Designing a nanobody against the RutC family protein HD_0322

The target is HD_0322, a bacterial protein of the RutC family. The binding site centers on a glutamate-rich helix and takes in a nearby strand and loops.

Target sequence: MLKRFHTGDLVSRMVTHNGVVHLSGLTSRDTKKGLADQTREVLERIEEALAEAGSDKSRILTATIWLADFKDKEEMNAIWRNWLPAGAAPARAAMQVELGKGILIEIMVQAACD

The binder is a 119-residue nanobody that starts as: EVQLVESGGGLVKPGGSLRLSCAASGFTFSTATMAWFRQAPGKEREFVSKIIGRDTTKYADSVKGRFTISRDNAKNSLYLQMNSLRAEDTAVYYCARVIPGFDKNRNIWGQGTLVTVSS

Here is the predicted structure of the unmutated complex.
């Protein structure tokens, strides 16, 4: 059964189908924060979205990470590592792209859900 | 219709304790992220604590070790146990349902309950 959550004109915040939740990409709302703070905010918002869809961070299947500057990758990796439960690393790609003004990181995940 | 009704505020001496409650209705409580915020006179509303899913909790630095957030999904209720209260904890405390958004979350607010910490 296909379900959509918090659907706007162009995107849904989350879509569930066949036991998988698909989150739209998440960014920080505070463009004055540094990379670490933006990353922590994005990860927290991912946790909130997954919980609402009946999932959690231990059930993430895939993660796509966009960074504004690859010099930030190792700082992001440290936060990501500490955030993940042991043994629960998803399939992941991280890449450098031009993001909106002040946005240092965007993350999109898919996770198993009930 | 989402409704959040806070209770348990009052006057308490420094060093004392209070337990705030928030009765929730109109949404699936057990999967919702719930939070407490507070607003002191003349100041902006500030984050106090949140609970994500079953048991992931976050706290503002100013309250860590003194306040405990919890939920009872059977009673659709959110709680804030406040210990070792200080004068600077005086504020109107708000229960919030946090709705995940794209760039920022939306919050649905209760009416608030006043906590006064005074000698």
């Amino acid at each position: 059964m296909l379900k959509r959550f918090h659907t706007g004109d162009l995107v849904s915040r989350m879509v569930t189908h066949n036991g998988v939740v698909h989150l739209s990409g998440l960014t920080s709302r505070d463009t004055k924060k540094g990379l670490a703070d933006q990353t922590r905010e994005v990860l927290e918002r991912i946790e909130e979205a997954l919980a609402e869809a009946g999932s959690d961070k231990s059930r993430i299947l895939t993660a796509t990470i966009w960074l504004a500057d690859f010099k930030d990758k190792e700082e992001m990796n440290a936060i990501w590592r500490n955030w993940l439960p042991a043994g629960a690393a998803p399939a992941r790609a991280a890449m450098q792209v031009e993001l909106g003004k002040g946005i240092l990181i965007e993350i999109m995940v898919q996770a198993a859900c009930d | 219709e989402v409704q959040l009704v806070e209770s348990g505020g009052g006057l308490v001496k420094p060093g004392g304790s209070l337990r705030l409650s928030c009765a929730a209705s109109g949404f699936t409580f057990s999967t919702a992220t719930m939070a407490w915020f507070r607003q002191a006179p003349g100041k902006e509303r500030e984050f106090v604590s949140k609970i994500i899913g079953r048991d992931t909790t976050k706290y503002a630095d100013s309250v860590k070790g003194r306040f405990t957030i919890s939920r009872d999904n059977a009673k659709n209720s959110l709680y804030l146990q406040m210990n070792s209260l200080r004068a600077e904890d005086t504020a109107v405390y708000y229960c919030a349902r946090v709705i995940p958004g794209f760039d920022k979350n939306r919050n649905i607010w209760g009416q608030g309950t006043l906590v006064t910490v005074s000698s």

Residues are numbered sequentially along each chain, without an antibody scheme. The target's helix presents E44, R45, E47, E48 and E52, with its H6, V11, S12, R13 and R29 nearby. Each round makes one or two replacements in the best design so far and is judged against that design. All structures and binding outcomes here are computed predictions, with no measurements behind them.

Round 1. I52H+P100D changes two binder residues on the helix: I52 in CDR2 rests against the target's E47 and E48, and P100 in CDR3 against E48. If this pair is introduced, the predicted verdict for binding is a large impairment. The variant has no reliable placement on the target. An aspartate may be repelled by the glutamates, but either replacement could be responsible.

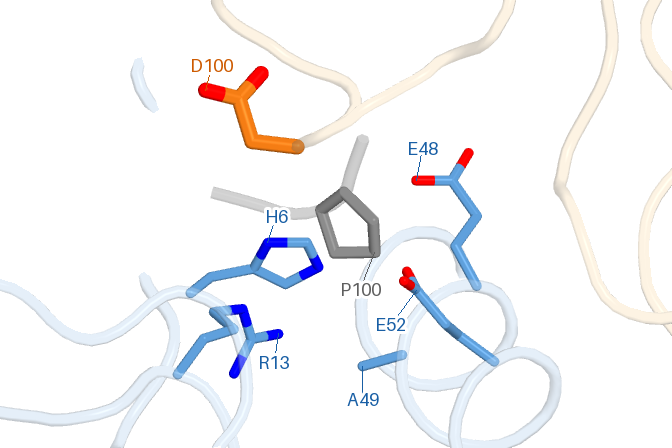
P100D near target H6, R13, E48, A49 and E52, with the old side chain gray, the new one orange and target residues blue. Throughout, dashed lines are the polar contacts of just the one model drawn; the text goes by what most predictions agree on, which may be fewer bonds.

Round 2. I52V+K104D shortens the isoleucine lying on the target's E47 and E48 and reverses the charge of a CDR3 lysine touching the target's R29. With this variant, binding is expected to decrease relative to the starting design. Its position is too uncertain to read contacts from, and the two effects cannot be separated.

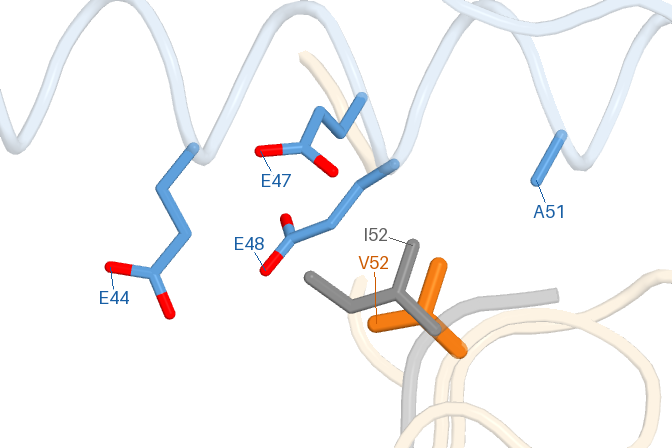
I52V beside target E44, E47, E48 and A51.

Round 3. K50R+F102E alters both sides of the interface. The binder's K50, in CDR2, forms salt bridges with the target's E44 and E48, while its F102, in CDR3, covers the target's V11, S12 and R13. If we introduce both replacements, the prediction is much looser binding. No convincing complex emerges. A bulkier cation might fit poorly, or the aromatic ring might be missed; this round cannot say which.

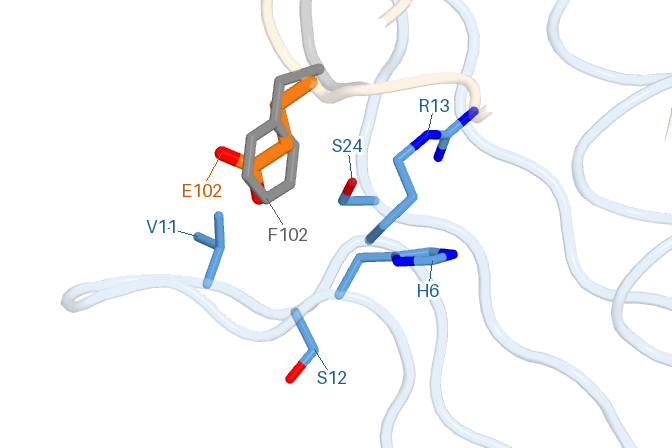
F102E among target H6, V11, S12, R13 and S24.

Round 4. R106E reverses a charge in CDR3, at a residue with no lasting target contact. When binding is examined, the computed result is a gain over the starting design, and R106E is carried forward. E106 makes no stable contact either, but the binder's P100 now meets the target's E52, and its G101 gains a backbone hydrogen bond to the target's R29. The benefit seems indirect, perhaps through how the loop settles.

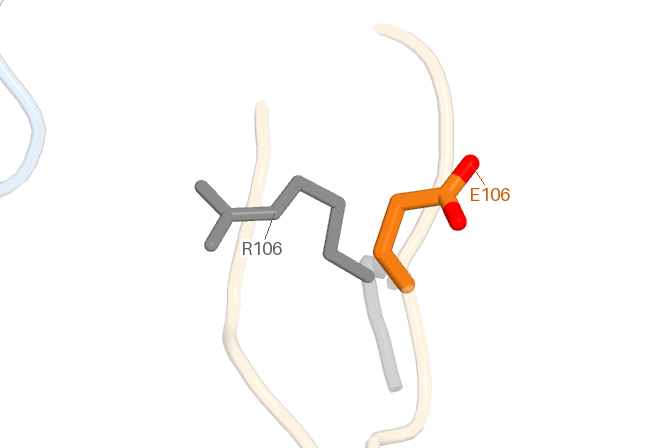
R106E, with no target residue close enough to draw.

Round 5. G53A adds a methyl group to a CDR2 glycine that only grazes the target's A51. Introduce it and what you get is a steep decline in predicted binding. There is no trustworthy bound structure to inspect. Glycine may be needed because space is tight, or because the loop takes a backbone shape that other residues resist.

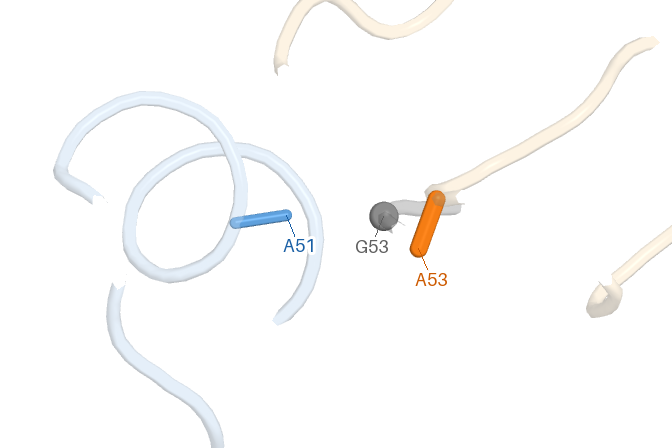
G53A next to target A51.

Round 6. K50N puts a shorter, neutral side chain in place of the lysine that pairs with the target's E44 and E48. It appears to impair modelled binding severely. The nanobody no longer finds a clear position, plausibly because asparagine has neither the charge nor the reach to bridge two glutamates.

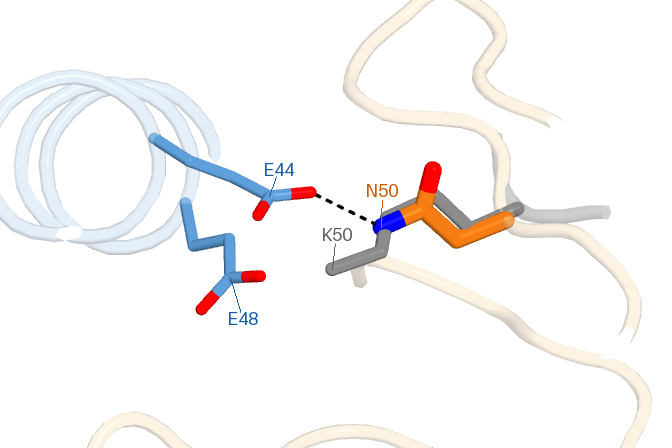
K50N facing target E44 and E48.

Round 7. V98W enlarges a CDR3 residue that lightly brushes the target's E48. If it is introduced, the computed verdict for binding is impairment. The bound arrangement is uncertain, but a reasonable guess is that tryptophan crowds the interface or distorts the loop.

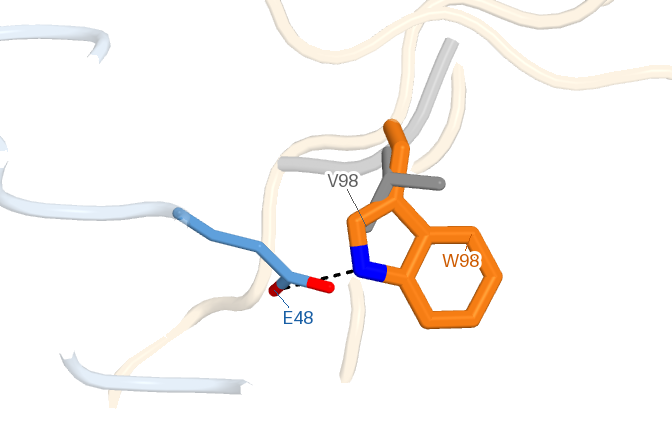
V98W near target E48.

Round 8. T31R places a long, positive side chain in CDR1, where threonine leans on the target's E52. With this variant, binding is expected to increase relative to the best design so far, so T31R joins R106E. R31 keeps the E52 contact and reaches the target's G54, although a salt bridge between the binder's K58 and the target's E47 is lost. Extra reach and positive charge probably suit this acidic end of the helix.

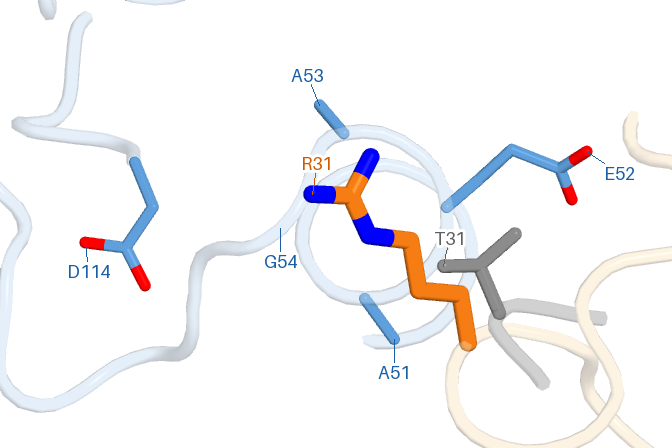
T31R with target A51, E52, A53, G54 and D114.

Round 9. E106F swaps an acid for an aromatic ring at the CDR3 position that has no regular partner on the target. If we introduce it, predicted binding holds about steady, and E106 stays. F106 also makes no lasting contact, while the binder's R97 loses its salt bridge to the target's E52 and its N105 stops resting on the target's R29. Since such different residues perform alike, the gain in round 4 probably owes more to removing arginine than to adding an acid.

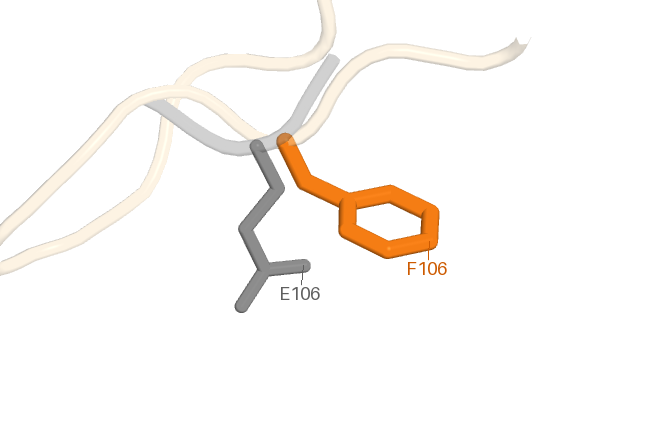
E106F, with no target residue near enough to show.

Round 10. T33E replaces a small CDR1 residue that sits against the target's E48. Introduce it and you get a sharp decline in expected binding. No dependable complex forms in the model. The likely trouble is a longer, negative side chain pushed toward another carboxylate.

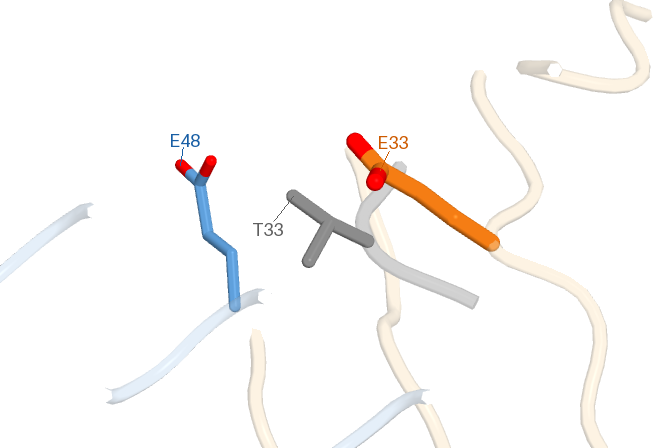
T33E opposite target E48.

Round 11. R31V trades the arginine touching the target's E52 and G54 for a short, branched hydrophobic residue. It appears to impair predicted binding. V31 still meets E52 but no longer G54, and the binder's F102 loses a backbone hydrogen bond to the target's R45. Valine is shaped much like the original threonine and seems to share its limited reach.

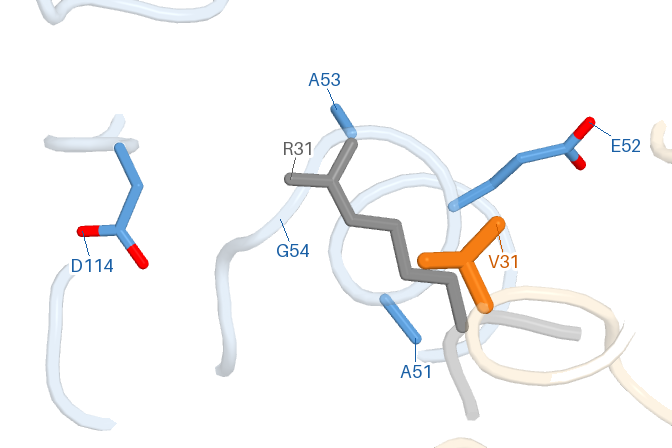
R31V with target A51, E52, A53, G54 and D114.

Round 12. R31F puts a large, uncharged ring where arginine contacts the target's E52 and G54. When binding is examined, the modelled result is a loss relative to the best design so far. F31 only skims the target's A51, E52 and G54. Size alone seems a poor substitute for a flexible, charged side chain.

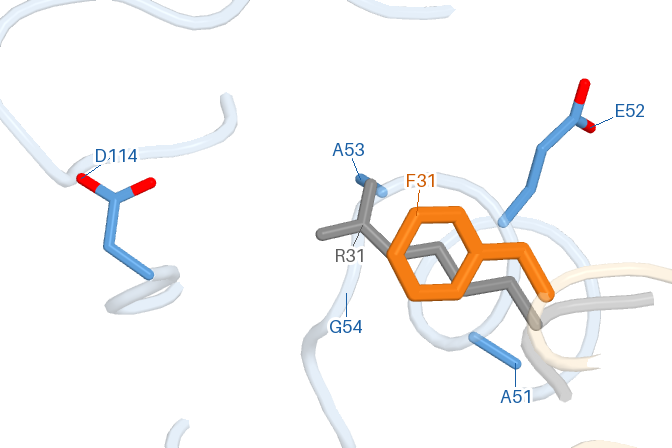
R31F beside target A51, E52, A53, G54 and D114.

Round 13. P100F replaces the CDR3 proline, which in the current model lies against the target's E48 and makes a backbone hydrogen bond to its H6. If it is introduced, the predicted verdict is impaired binding. F100 keeps the hydrogen bond and finds the target's L26, R45 and A49. However, the binder's R31 and R97 lose their contacts with the target's E52, and its T33 leaves E48. The ring seems to win its contacts by displacing other parts of the binder from the helix.

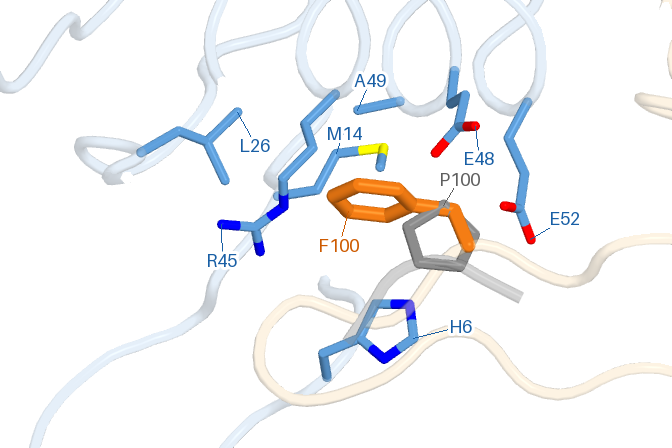
P100F among target H6, L26, R45, E48, A49 and E52.

Round 14. F102E now comes alone, removing the ring over the target's V11, S12 and R13 at a residue that also has a backbone hydrogen bond to the target's R45. Binding is expected to stay roughly level with the best design so far, and F102 is retained. E102 hydrogen-bonds to the target's T27 and makes a backbone bond to R29. The binder's I99, P100 and K104 gain contacts while its D103 and N105 lose theirs with R29, so the changes may cancel. This points to K50R as the problem in round 3, though the design has changed since then.

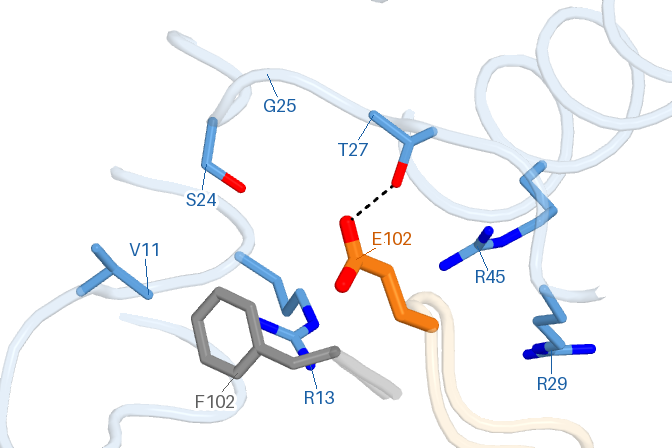
F102E among target V11, R13, T27, R29 and R45.

Round 15. T33Y+G101D enlarges the threonine on the target's E48 and adds an acid at a CDR3 glycine with backbone hydrogen bonds to the target's R13, R29 and R45. If we introduce the pair, we see much looser binding in the prediction. The variant cannot be placed with confidence. Both positions may be short of room, even for an aspartate near arginines, but neither replacement is tested alone.

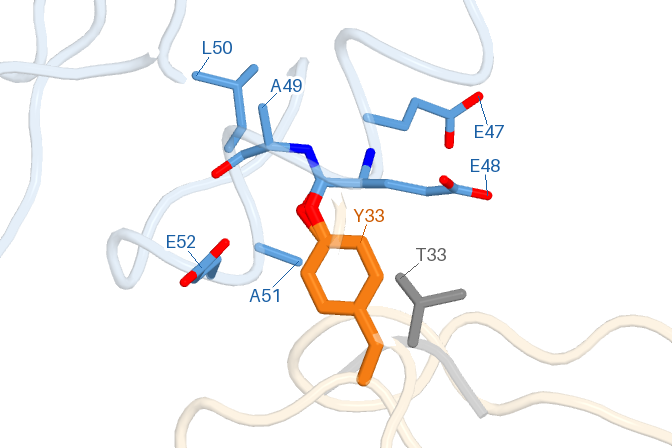
T33Y along target residues E47 to E52.

Round 16. R31E reverses the charge of the CDR1 residue that contacts the target's E52 and G54. Introduce it and what you get is a large decline in computed binding. E31 retains only the E52 contact, placing acid against acid. Neutral replacements hurt here and a negative one hurts more, which suggests that charge is an important part of arginine's advantage.

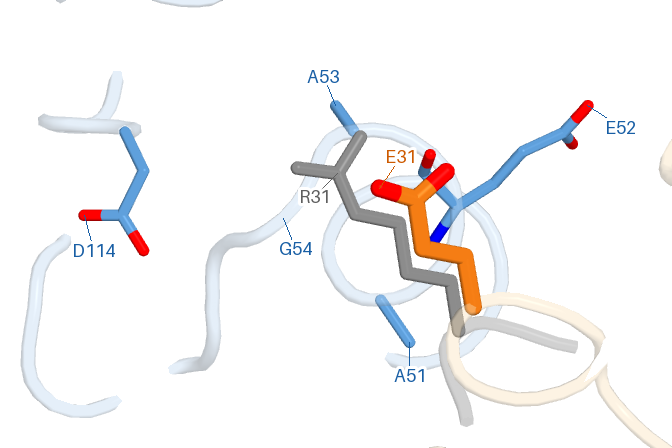
R31E near target A51, E52, A53, G54 and D114.

Round 17. K104P+N105E changes two neighbors in CDR3. K104 now makes only glancing contact with the target's R29, while N105 rests on R29 and hydrogen-bonds to both it and the target's E48. When binding is examined, the predicted result is a gain over the best design so far, and both replacements are kept. P104 settles against R29, and E105 has no stable contact. The binder's I99 and P100 gain contact with the target's H6, and P100 adds a backbone hydrogen bond to its R13. In exchange, the binder's G101 and F102 lose backbone bonds to the target's R45, and its D103 loses one to R29. Proline may stiffen the loop in a useful shape, but the credit belongs to the pair.

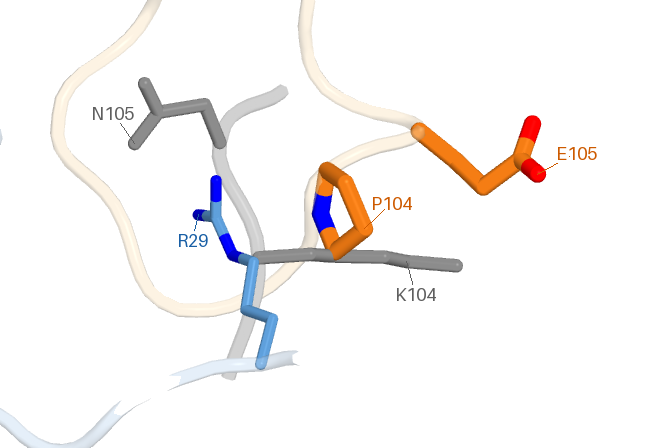
K104P+N105E beside target R29.

Round 18. P100L replaces a proline that now nestles among the target's H6, E48, A49 and E52, with a backbone hydrogen bond to its R13. It appears to impair predicted binding greatly. L100 keeps the hydrogen bond and the E48 and A49 contacts but loses H6 and E52, and the binder's I99 also comes off H6. Proline's compact ring and constrained backbone probably matter more here than added hydrophobic surface.

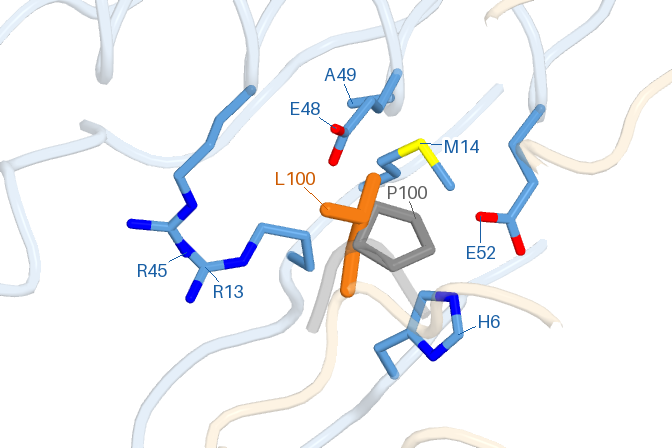
P100L among target H6, R13, E48, A49 and E52.

The best design overall is T31R+K104P+N105E+R106E. It is predicted to bind far better than the starting nanobody, with moderate confidence in the modelled interface.

Final sequence: EVQLVESGGGLVKPGGSLRLSCAASGFTFSRATMAWFRQAPGKEREFVSKIIGRDTTKYADSVKGRFTISRDNAKNSLYLQMNSLRAEDTAVYYCARVIPGFDPEENIWGQGTLVTVSS

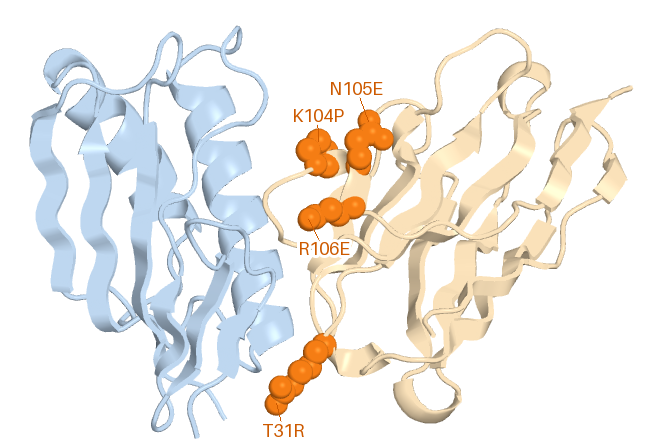
The final complex, with the target pale blue, the binder pale orange and side chains that differ from the start as orange spheres.

So what does this target want from a binder? Along its acidic helix, the predictions favor well-placed positive charge. The binder's K50 bridges the target's E44 and E48, its R97 pairs with E52, and its R31 lies over E52 and G54 with a backbone-to-backbone hydrogen bond to E52. Arginine is the best residue tried at binder position 31, whereas position 50 seems to prefer lysine. Between these charges, the binder's T33 and I52 supply close contact with the target's E48, and the predictions favor keeping glycine at binder position 53.

In CDR3, the predictions favor a compact proline at 100, flanked by I99 on the target's H6 and G101 bonded through its backbone to the target's R29. The binder's F102 covers the target's V11 to R13, though glutamate does about as well through other contacts. Further along the loop, P104 and E105 are favored as a pair, and position 106 does better without arginine despite having no steady contact.

The changes to avoid, by these predictions, are acids facing the helix at binder positions 31 and 33, loss of the lysine at 50, even a small side chain at 53, and added bulk at 98 or 100.